The target is an archaeal triosephosphate isomerase.

Target sequence: MIGKREMALILLNLKAYEQGIGEKAETLASIAGELAKSSGVRIVISPQATDIAAVSKIVETFAQHVDSAPLGAQTGSILPESAKAAGATGSLLNHAERQISDDDIKTGVARLKALEMESMVCASTPELAAKYAEYGPTYIAIEPPELIGSGVSVSTANPDIVTESIEKVKAVNPSVKVVCGAGISSGEDLRKAIELGSEGALAASAFVKADDPKAVLEDLVGGLK

Starting binder sequence: LERQLKRLQRELVRYERQLRKLFKQSRKVRRRMKALAERYKRSKSKGEKRRLRRALRKAGRRFKKLQRKIKKVVRKARRTYKKIRRVERKIARQ

Structure prediction before any mutation:
């Protein structure tokens, strides 16, 4: 477990909250960057696309989404190439708030990989997680929709979905890492997730909308020790 | 306000425990449904297929009932969590 805790990822998804755009995103990025350096824990922020360039100068940054559209006449698209040029090292795909087709997931994973970027594909069930593992993403995030935003962590309320998802994903592709993506708000939630075999977590509103985001992130990091 | 916060936190822990039990029961029913469906596919007896279909319908109703209970408890948990966040903000502003 110590090795997994040292390799664990905390991804802080800023979504579209007022508290996480523009200069506020940079403030949150500074908190995350300092804690990543002082703790040695890998901490990644996924800001709004327009904030990637500023945030990536401060802390490791993912896009929240990339389109599968090709380079060219694609007005309004967020391309993997654009995210990389802005400084992102990876992207989320298929988040519950912006789901895409299976073909677009497969294409997105392949395009990110070709650019030497990481991918984190969100999956709502163990069966979907196993299916997406065939595409070879860097991470799969288990995100059962019924627990999103509930204040109740998947690692405590439904640990079997976490262990089943890990088992199924590893059976398909042992190189794919599995993280918990629903209801993680504390170090205890994260500690439990790691004990179940998770290789990290997604957090969002618990951090972004906190009165004291630094204290929240310190607590999350503390769950890894 | 501190006493109110503690009561709400205890309430959320109770919902968490309820959800853990419900998800465990739901997983057991899902496994049973999977096993019954497998037997149905292998069966060559019309009598056995009818019995298995009936058992699958019963398990399916149990599963749907558990899902409804889970949704209800999650809604309660969300409301309690929002109240906790509101009380925490009031405490921080004192």
């Amino acid at each position: 477990m110590i090795g997994k805790r040292e390799m664990a990822l905390i991804l802080l998804n800023l979504k579209a909250y007022e508290q996480g755009i523009g200069e506020k995103a940079e403030t949150l990025a500074s908190i995350a960057g300092e804690l990543a350096k002082s703790s040695g824990v890998r901490i990644v922020i996924s800001p709004q696309a327009t904030d990637i360039a500023a945030v990536s100068k401060i802390v490791e940054t993912f896009a929240q989404h990339v389109d599968s559209a090709p380079l060219g006449a694609q007005t309004g698209s967020i391309l993997p190439e654009s995210a990389k040029a802005a400084g992102a090292t990876g992207s989320l795909l298929n988040h519950a708030e912006r789901q895409i087709s299976d073909d677009d997931i497969k294409t997105g994973v392949a395009r990110l990989k070709a650019l030497e970027m990481e991918s984190m594909v969100c999956a709502s069930t163990p069966e979907l997680a196993a299916k997406y593992a065939e595409y070879g993403p860097t991470y799969i995030a288990i995100e059962p929709p019924e627990l999103i935003g509930s204040g109740v962590s998947v690692s405590t309320a439904n640990p079997d979905i976490v262990t089943e998802s890990i088992e199924k994903v590893k059976a398909v592709n042992p190189s794919v890492k599995v993280v918990c993506g629903a209801g993680i708000s504390s170090g205890e939630d994260l500690r439990k997730a790691i004990e179940l075999g998770s290789e990290g977590a997604l957090a969002a509103s618990a951090f972004v909308k906190a009165d004291d985001p630094k204290a929240v992130l310190e607590d999350l990091v503390g769950g890894l020790k | 306000l501190e006493r109110q916060l503690k009561r709400l936190q205890r309430e959320l822990v109770r919902y968490e425990r309820q959800l853990r039990k419900l998800f465990k029961q739901s997983r057991k029913v899902r496994r049973r449904m999977k096993a019954l469906a497998e037997r149905y596919k292998r069966s060559k007896s019309k009598g056995e297929k009818r019995r298995l279909r009936r058992a699958l319908r019963k398990a399916g109703r149990r599963f749907k009932k558990l899902q409804r209970k889970i949704k209800k408890v999650v809604r309660k948990a969300r409301r309690t969590y929002k109240k906790i966040r509101r009380v925490e903000r009031k405490i921080a502003r004192q």

All structures and effects on binding described here come from computation, not from experiment.

## Step 1: E16F and K34D

The replacements E16F and K34D, both in the binder's first helix, are predicted to destabilize the complex severely. E16 originally rests against target V152 and T156, while K34 sits near the like charge of target K168. Aspartate might be expected to relieve that repulsion, but the variant cannot be placed reliably, and neither change can be blamed alone.

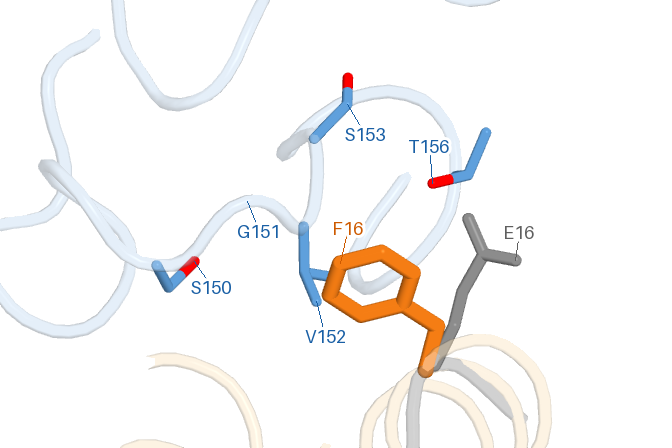
E16F overlaid on the earlier pose, with the old side chain gray, the new one orange, and target S150, G151, V152, S153 and T156 blue. Here and below, any dashes link polar atoms that lie close in one sampled model; the text follows the consensus of the predictions, so the two can differ.

## Step 2: R78Y and R89P

With R78Y and R89P in the second helix, the design ranks worse. Binder R78 hydrogen-bonds to the backbone of target E146 and I148, whereas R89 only grazes target D211. The new pose is uncertain; lost hydrogen bonds or a helix disturbed by proline could be responsible.

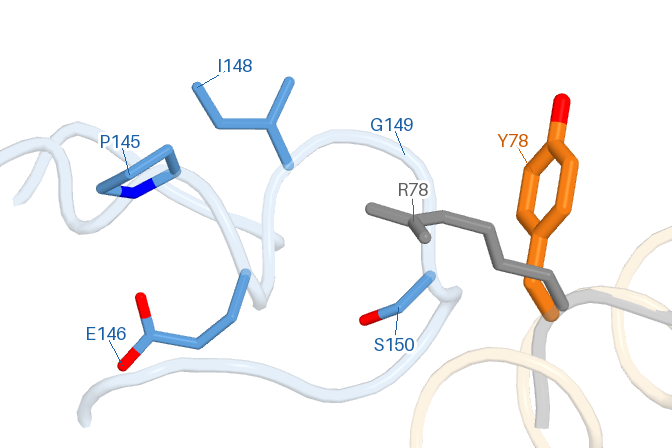
R78Y overlaid on the earlier pose, near target E146, I148 and S150.

## Step 3: R20P and R78V

Combining R20P with R78V makes predicted affinity fall sharply. Binder R20 hydrogen-bonds to the backbone of target T156 and lies against A157 and P159. No dependable pose emerges, but neither new side chain can donate a hydrogen bond, and proline probably distorts the first helix.

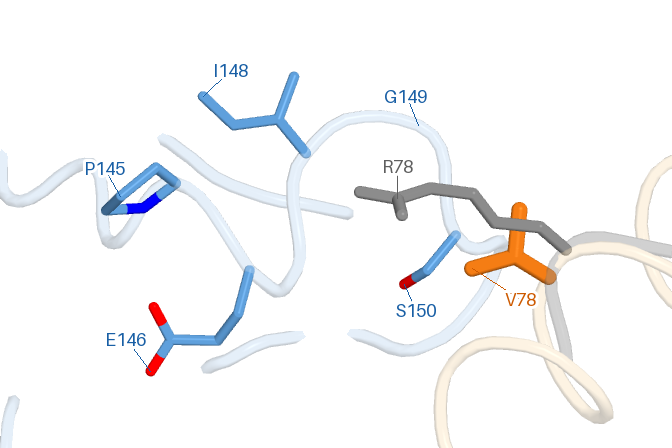
R78V overlaid on the earlier pose, beside target E146, I148 and S150.

## Step 4: A77L and R78Q

A77L and R78Q leave the ranking essentially unchanged and are not kept. The binder shifts: L77 meets target V152, and Q78 hydrogen-bonds to the backbone of target S150 instead of E146 and I148. Gains and losses elsewhere appear to cancel, and arginine at 78 looks replaceable.

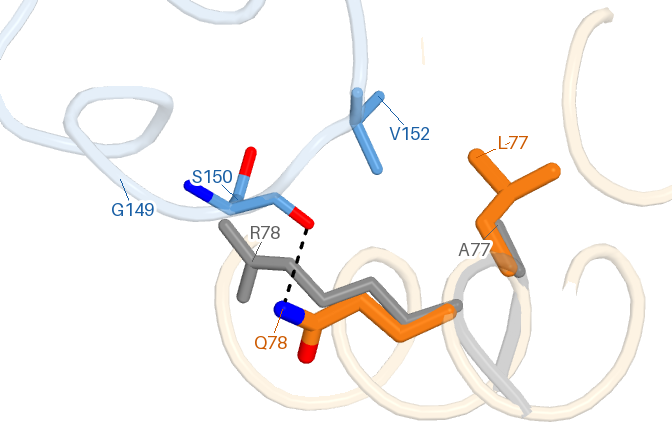
R78Q and A77L near target G149, S150 and V152, with the old binder overlaid on the new pose.

## Step 5: R20S

R20S alone is predicted to destabilize the complex. The resulting placement is unclear, but serine is probably too short to reach the backbone of target T156 while also covering A157 and P159.

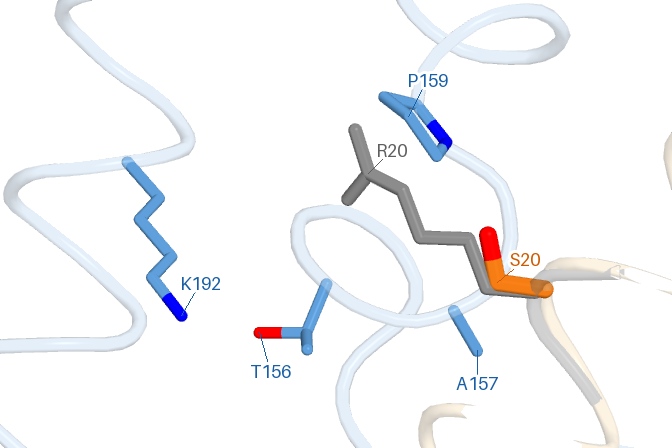
R20S with target T156, A157, P159 and K192.

## Step 6: E16K

The single replacement E16K ranks far worse. Lysine could in principle lie against target V152 and T156 as glutamate does, so those contacts do not explain the drop. Charge reversal may matter, though there is no trustworthy pose to show how.

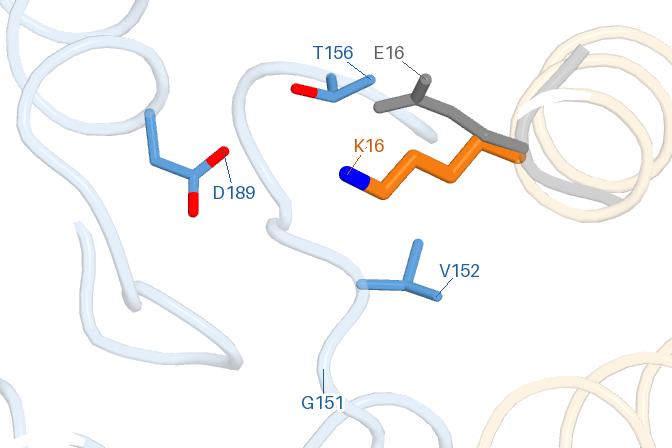
E16K with target G151, V152, T156 and D189.

## Step 7: R27K and R89S

After R27K and R89S, predicted affinity holds about level, and the start remains the best design so far. Binder K27 retains the salt bridge to target D160 but gives up the one to E164, while binder S89 gains a hydrogen bond to target D211. These changes may offset each other, or may both matter little.

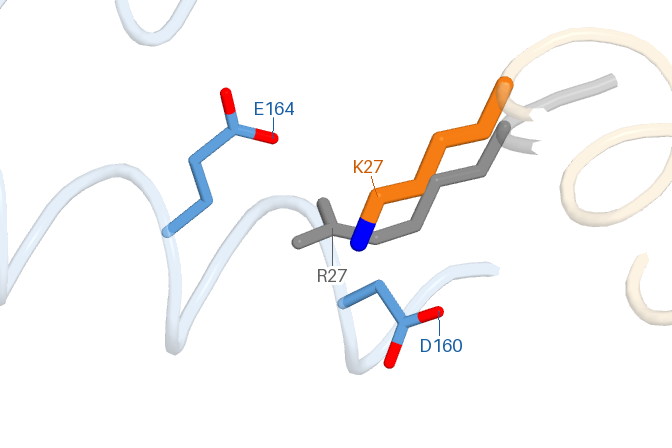
R27K with target D160 and E164.

## Step 8: R20E and A77Q

R20E with A77Q is predicted to destabilize the complex greatly. No binding mode is well defined. Glutamate cannot donate arginine's hydrogen bond to the backbone of target T156, and glutamine may crowd target S150 and V152, which binder A77 only brushes.

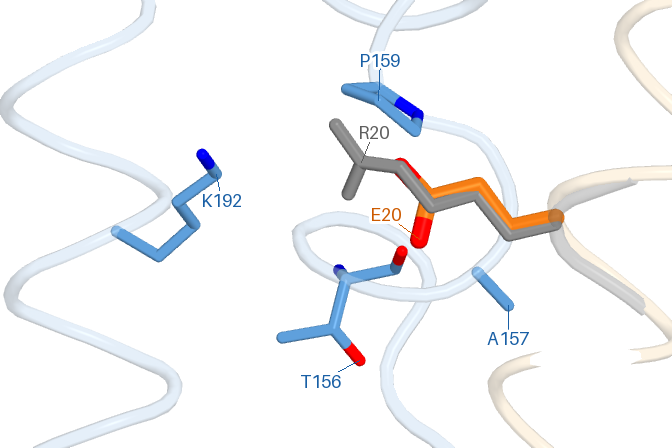
R20E overlaid on the earlier pose, near target T156, A157, P159 and K192.

## Step 9: F23N and R78G

The pair F23N and R78G ranks far worse. The ring of binder F23 nestles among target E146, L147, A157 and N158, a surface that small, polar asparagine would cover poorly. Glycine may also loosen the second helix; without a credible pose, both explanations are tentative.

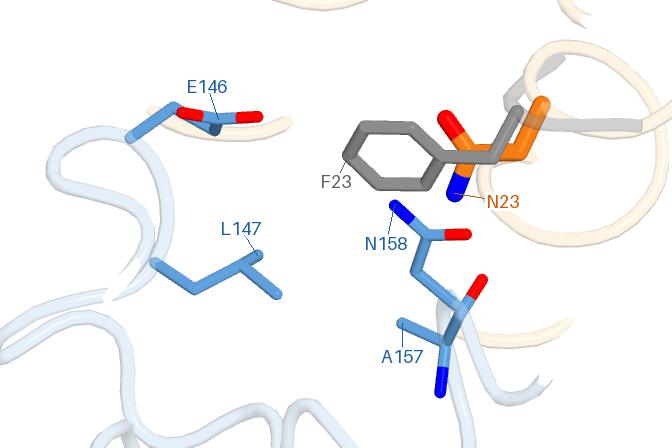
F23N overlaid on the earlier pose, among target E146, L147, A157 and N158.

## Step 10: E16V and A77E

With E16V and A77E, predicted affinity falls steeply. Both binder positions start near target V152, but their new contacts are unresolved. Valine suits helices poorly, and glutamate at 77 would bring charge beside a nonpolar side chain, so either could contribute.

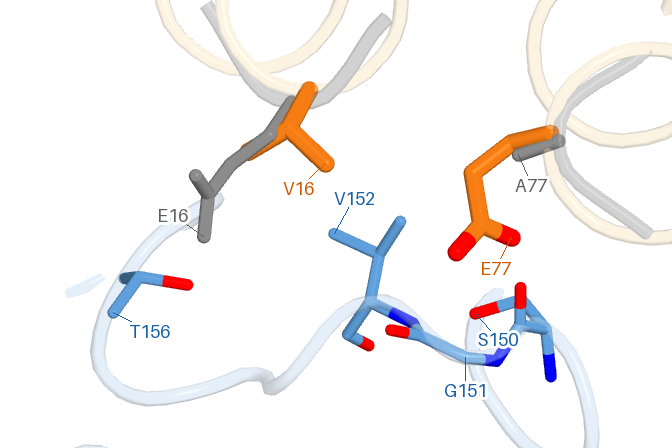
E16V and A77E overlaid on the earlier pose, near target S150, G151, V152 and T156.

## Step 11: F23K

By itself, F23K is predicted to destabilize the complex strongly. The binder no longer settles into a clear position. This step isolates binder F23 and suggests that the patch around target L147 and A157 prefers a broad nonpolar ring to a flexible, charged chain.

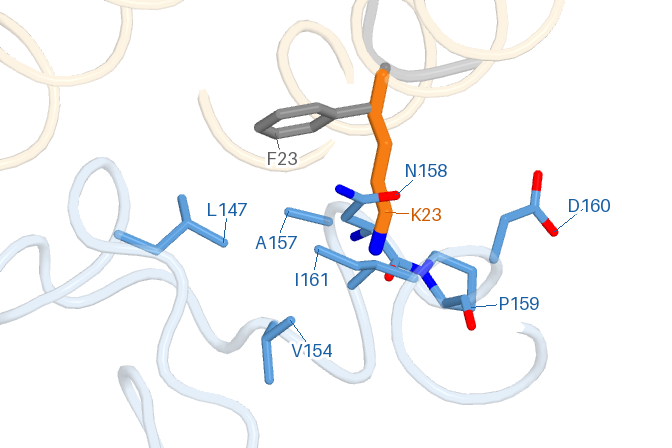
F23K overlaid on the earlier pose, near target L147, A157, N158 and D160.

## Step 12: R31K and R78S

R31K and R78S together rank better and give the new best design so far. Binder K31 forms a salt bridge with target E164, where R31 has no lasting contact. Binder S78 trades arginine's hydrogen bonds for one to the backbone of target S150.

Elsewhere, binder Q67 and Y81 gain hydrogen bonds to target E146 and S185 respectively, L19 reaches target A157, and E16 leaves target V152. The benefit could come from either replacement or from these accompanying adjustments.

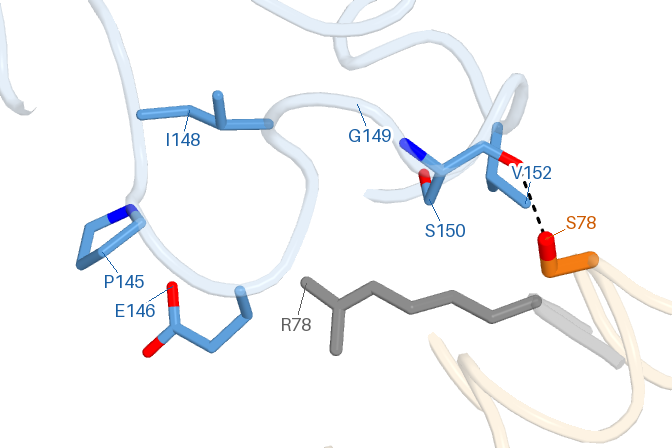
R78S with target E146, I148, S150 and V152.

## Step 13: L19Y and F23D

Adding L19Y and F23D causes a large fall in predicted affinity. Binder L19 and F23 both rest on target A157, and the variant has no convincing fit. Aspartate probably repeats the problem of charge in place of the ring, while the bulkier tyrosine's share is unknown.

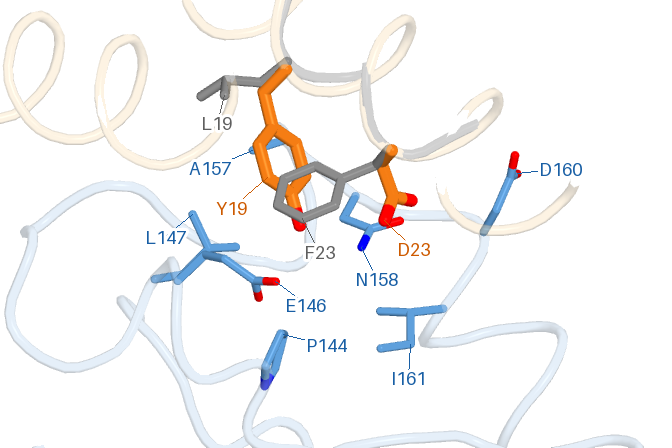
F23D and L19Y overlaid on the earlier pose, near target E146, L147, A157 and N158.

## Step 14: F23S and R89Q

A variant carrying F23S and R89Q ranks far worse. Its pose is doubtful, but serine removes the ring covering target L147 and A157, and glutamine cannot keep the salt bridge that binder R89 now makes with target D211. The earlier F23K result makes the missing ring the likelier cause.

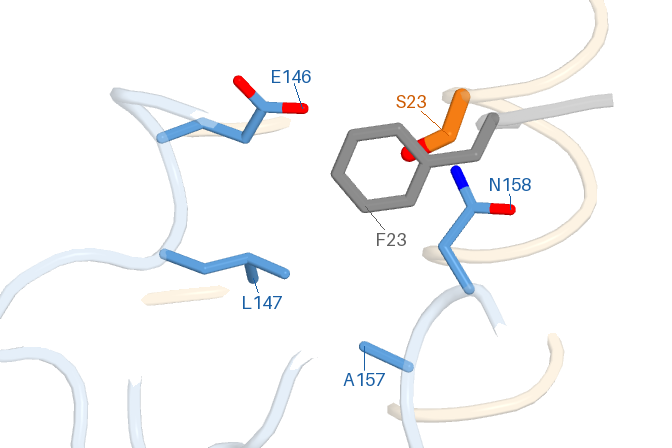
F23S with target E146, L147, A157 and N158.

## Step 15: S78Q

S78Q is predicted to destabilize the complex, so serine stays. Glutamine still touches target S150 but loses the backbone hydrogen bond, and binder R20 no longer lies against target A157. Glutamine does make that bond in step 4, so its fit seems to depend on the surrounding residues and pose.

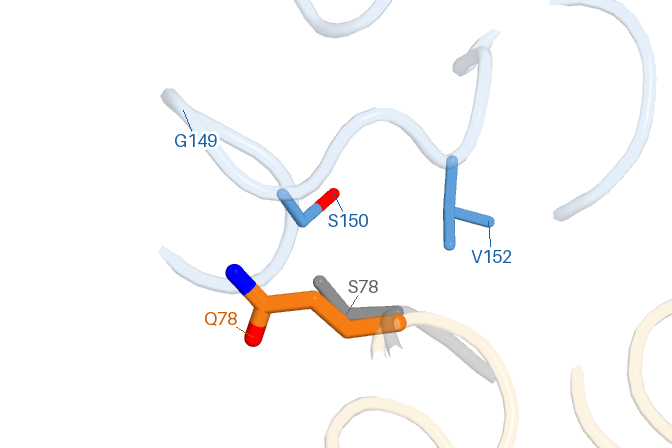
S78Q with target G149, S150 and V152.

## Step 16: L12K and K34L

With L12K and K34L, predicted affinity rises, and both are carried forward. Binder position 12 has no persistent target contact before or after. L34 settles against target E127, which lysine only skims, making it the more plausible contributor, although it is not tested alone. Binder Q67 and Y81 gain packing against target E146 and V152 respectively, while Y81 loses its bond to target S185 and S78 its packing against target S150.

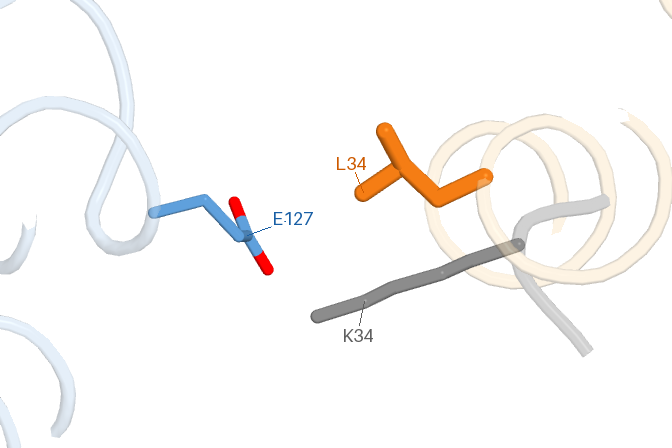
K34L with target E127.

## Step 17: I70H

I70H ranks far worse than the best design so far. Binder I70 leans on target E146, presumably against the nonpolar part of that residue. The variant's placement is unreliable, but a flat, more polar histidine may fit this spot poorly.

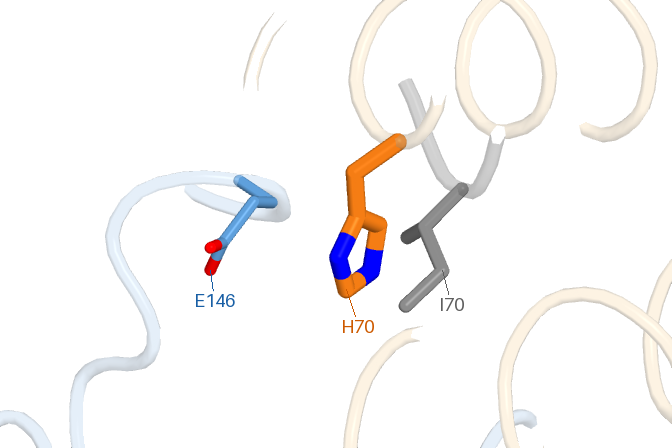
I70H with target E146.

## Step 18: R27S

R27S is predicted to stabilize the complex and is kept. Arginine's salt bridges to target D160 and E164 disappear, leaving serine in marginal contact with E164, while binder V74 gains contact with target V152. Binder K24 and K31 pair with those acidic residues, so arginine may be redundant, and a smaller side chain may let the helices seat better.

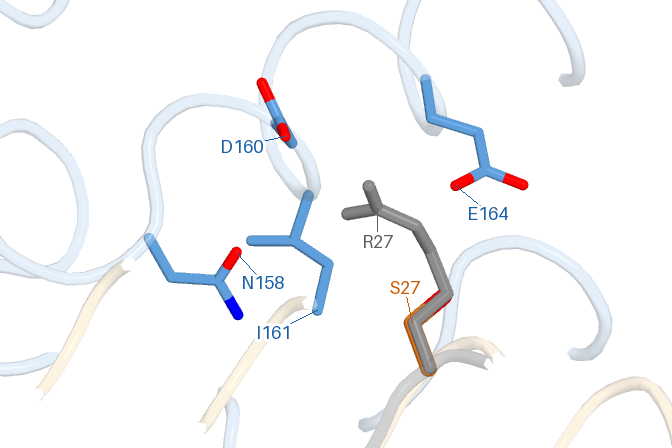
R27S with target N158, D160, I161 and E164.

## The final design and the target's preferences

The best design overall carries L12K, R27S, R31K, K34L and R78S. It ranks far better than the start, and its interface is predicted with confidence.

Final binder sequence: LERQLKRLQREKVRYERQLRKLFKQSSKVRKRMLALAERYKRSKSKGEKRRLRRALRKAGRRFKKLQRKIKKVVRKASRTYKKIRRVERKIARQ

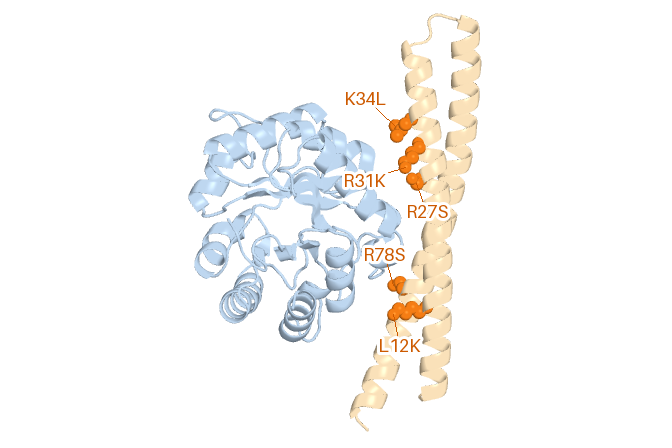
The final complex, with the target pale blue, the binder pale orange, and side chains that differ from the start as orange spheres.

On the binder's first helix, the predictions favor phenylalanine at 23 against target E146, L147, A157 and N158, a long hydrogen-bond donor such as arginine at 20 reaching the backbone of target T156, and glutamate at 16. Binder K24, R30 and K31 complement target D160, E127 and E164 respectively. With those charges in place, serine is favored over arginine at 27; leucine at 34 has support only alongside L12K.

On the second helix, they favor isoleucine at 70 against target E146 and a small polar serine at 78 bonding to the backbone of target S150. Binder Q67 hydrogen-bonds to target E146, and V74 and Y81 cover the target loop around V152, although these positions are untested.

The predictions argue against polar or charged replacements at 23, lysine at 16, serine at 20 and histidine at 70. Nonpolar residues at 16, glutamate at 20 and prolines within the helices also fare poorly, though each appears only in combination with another replacement.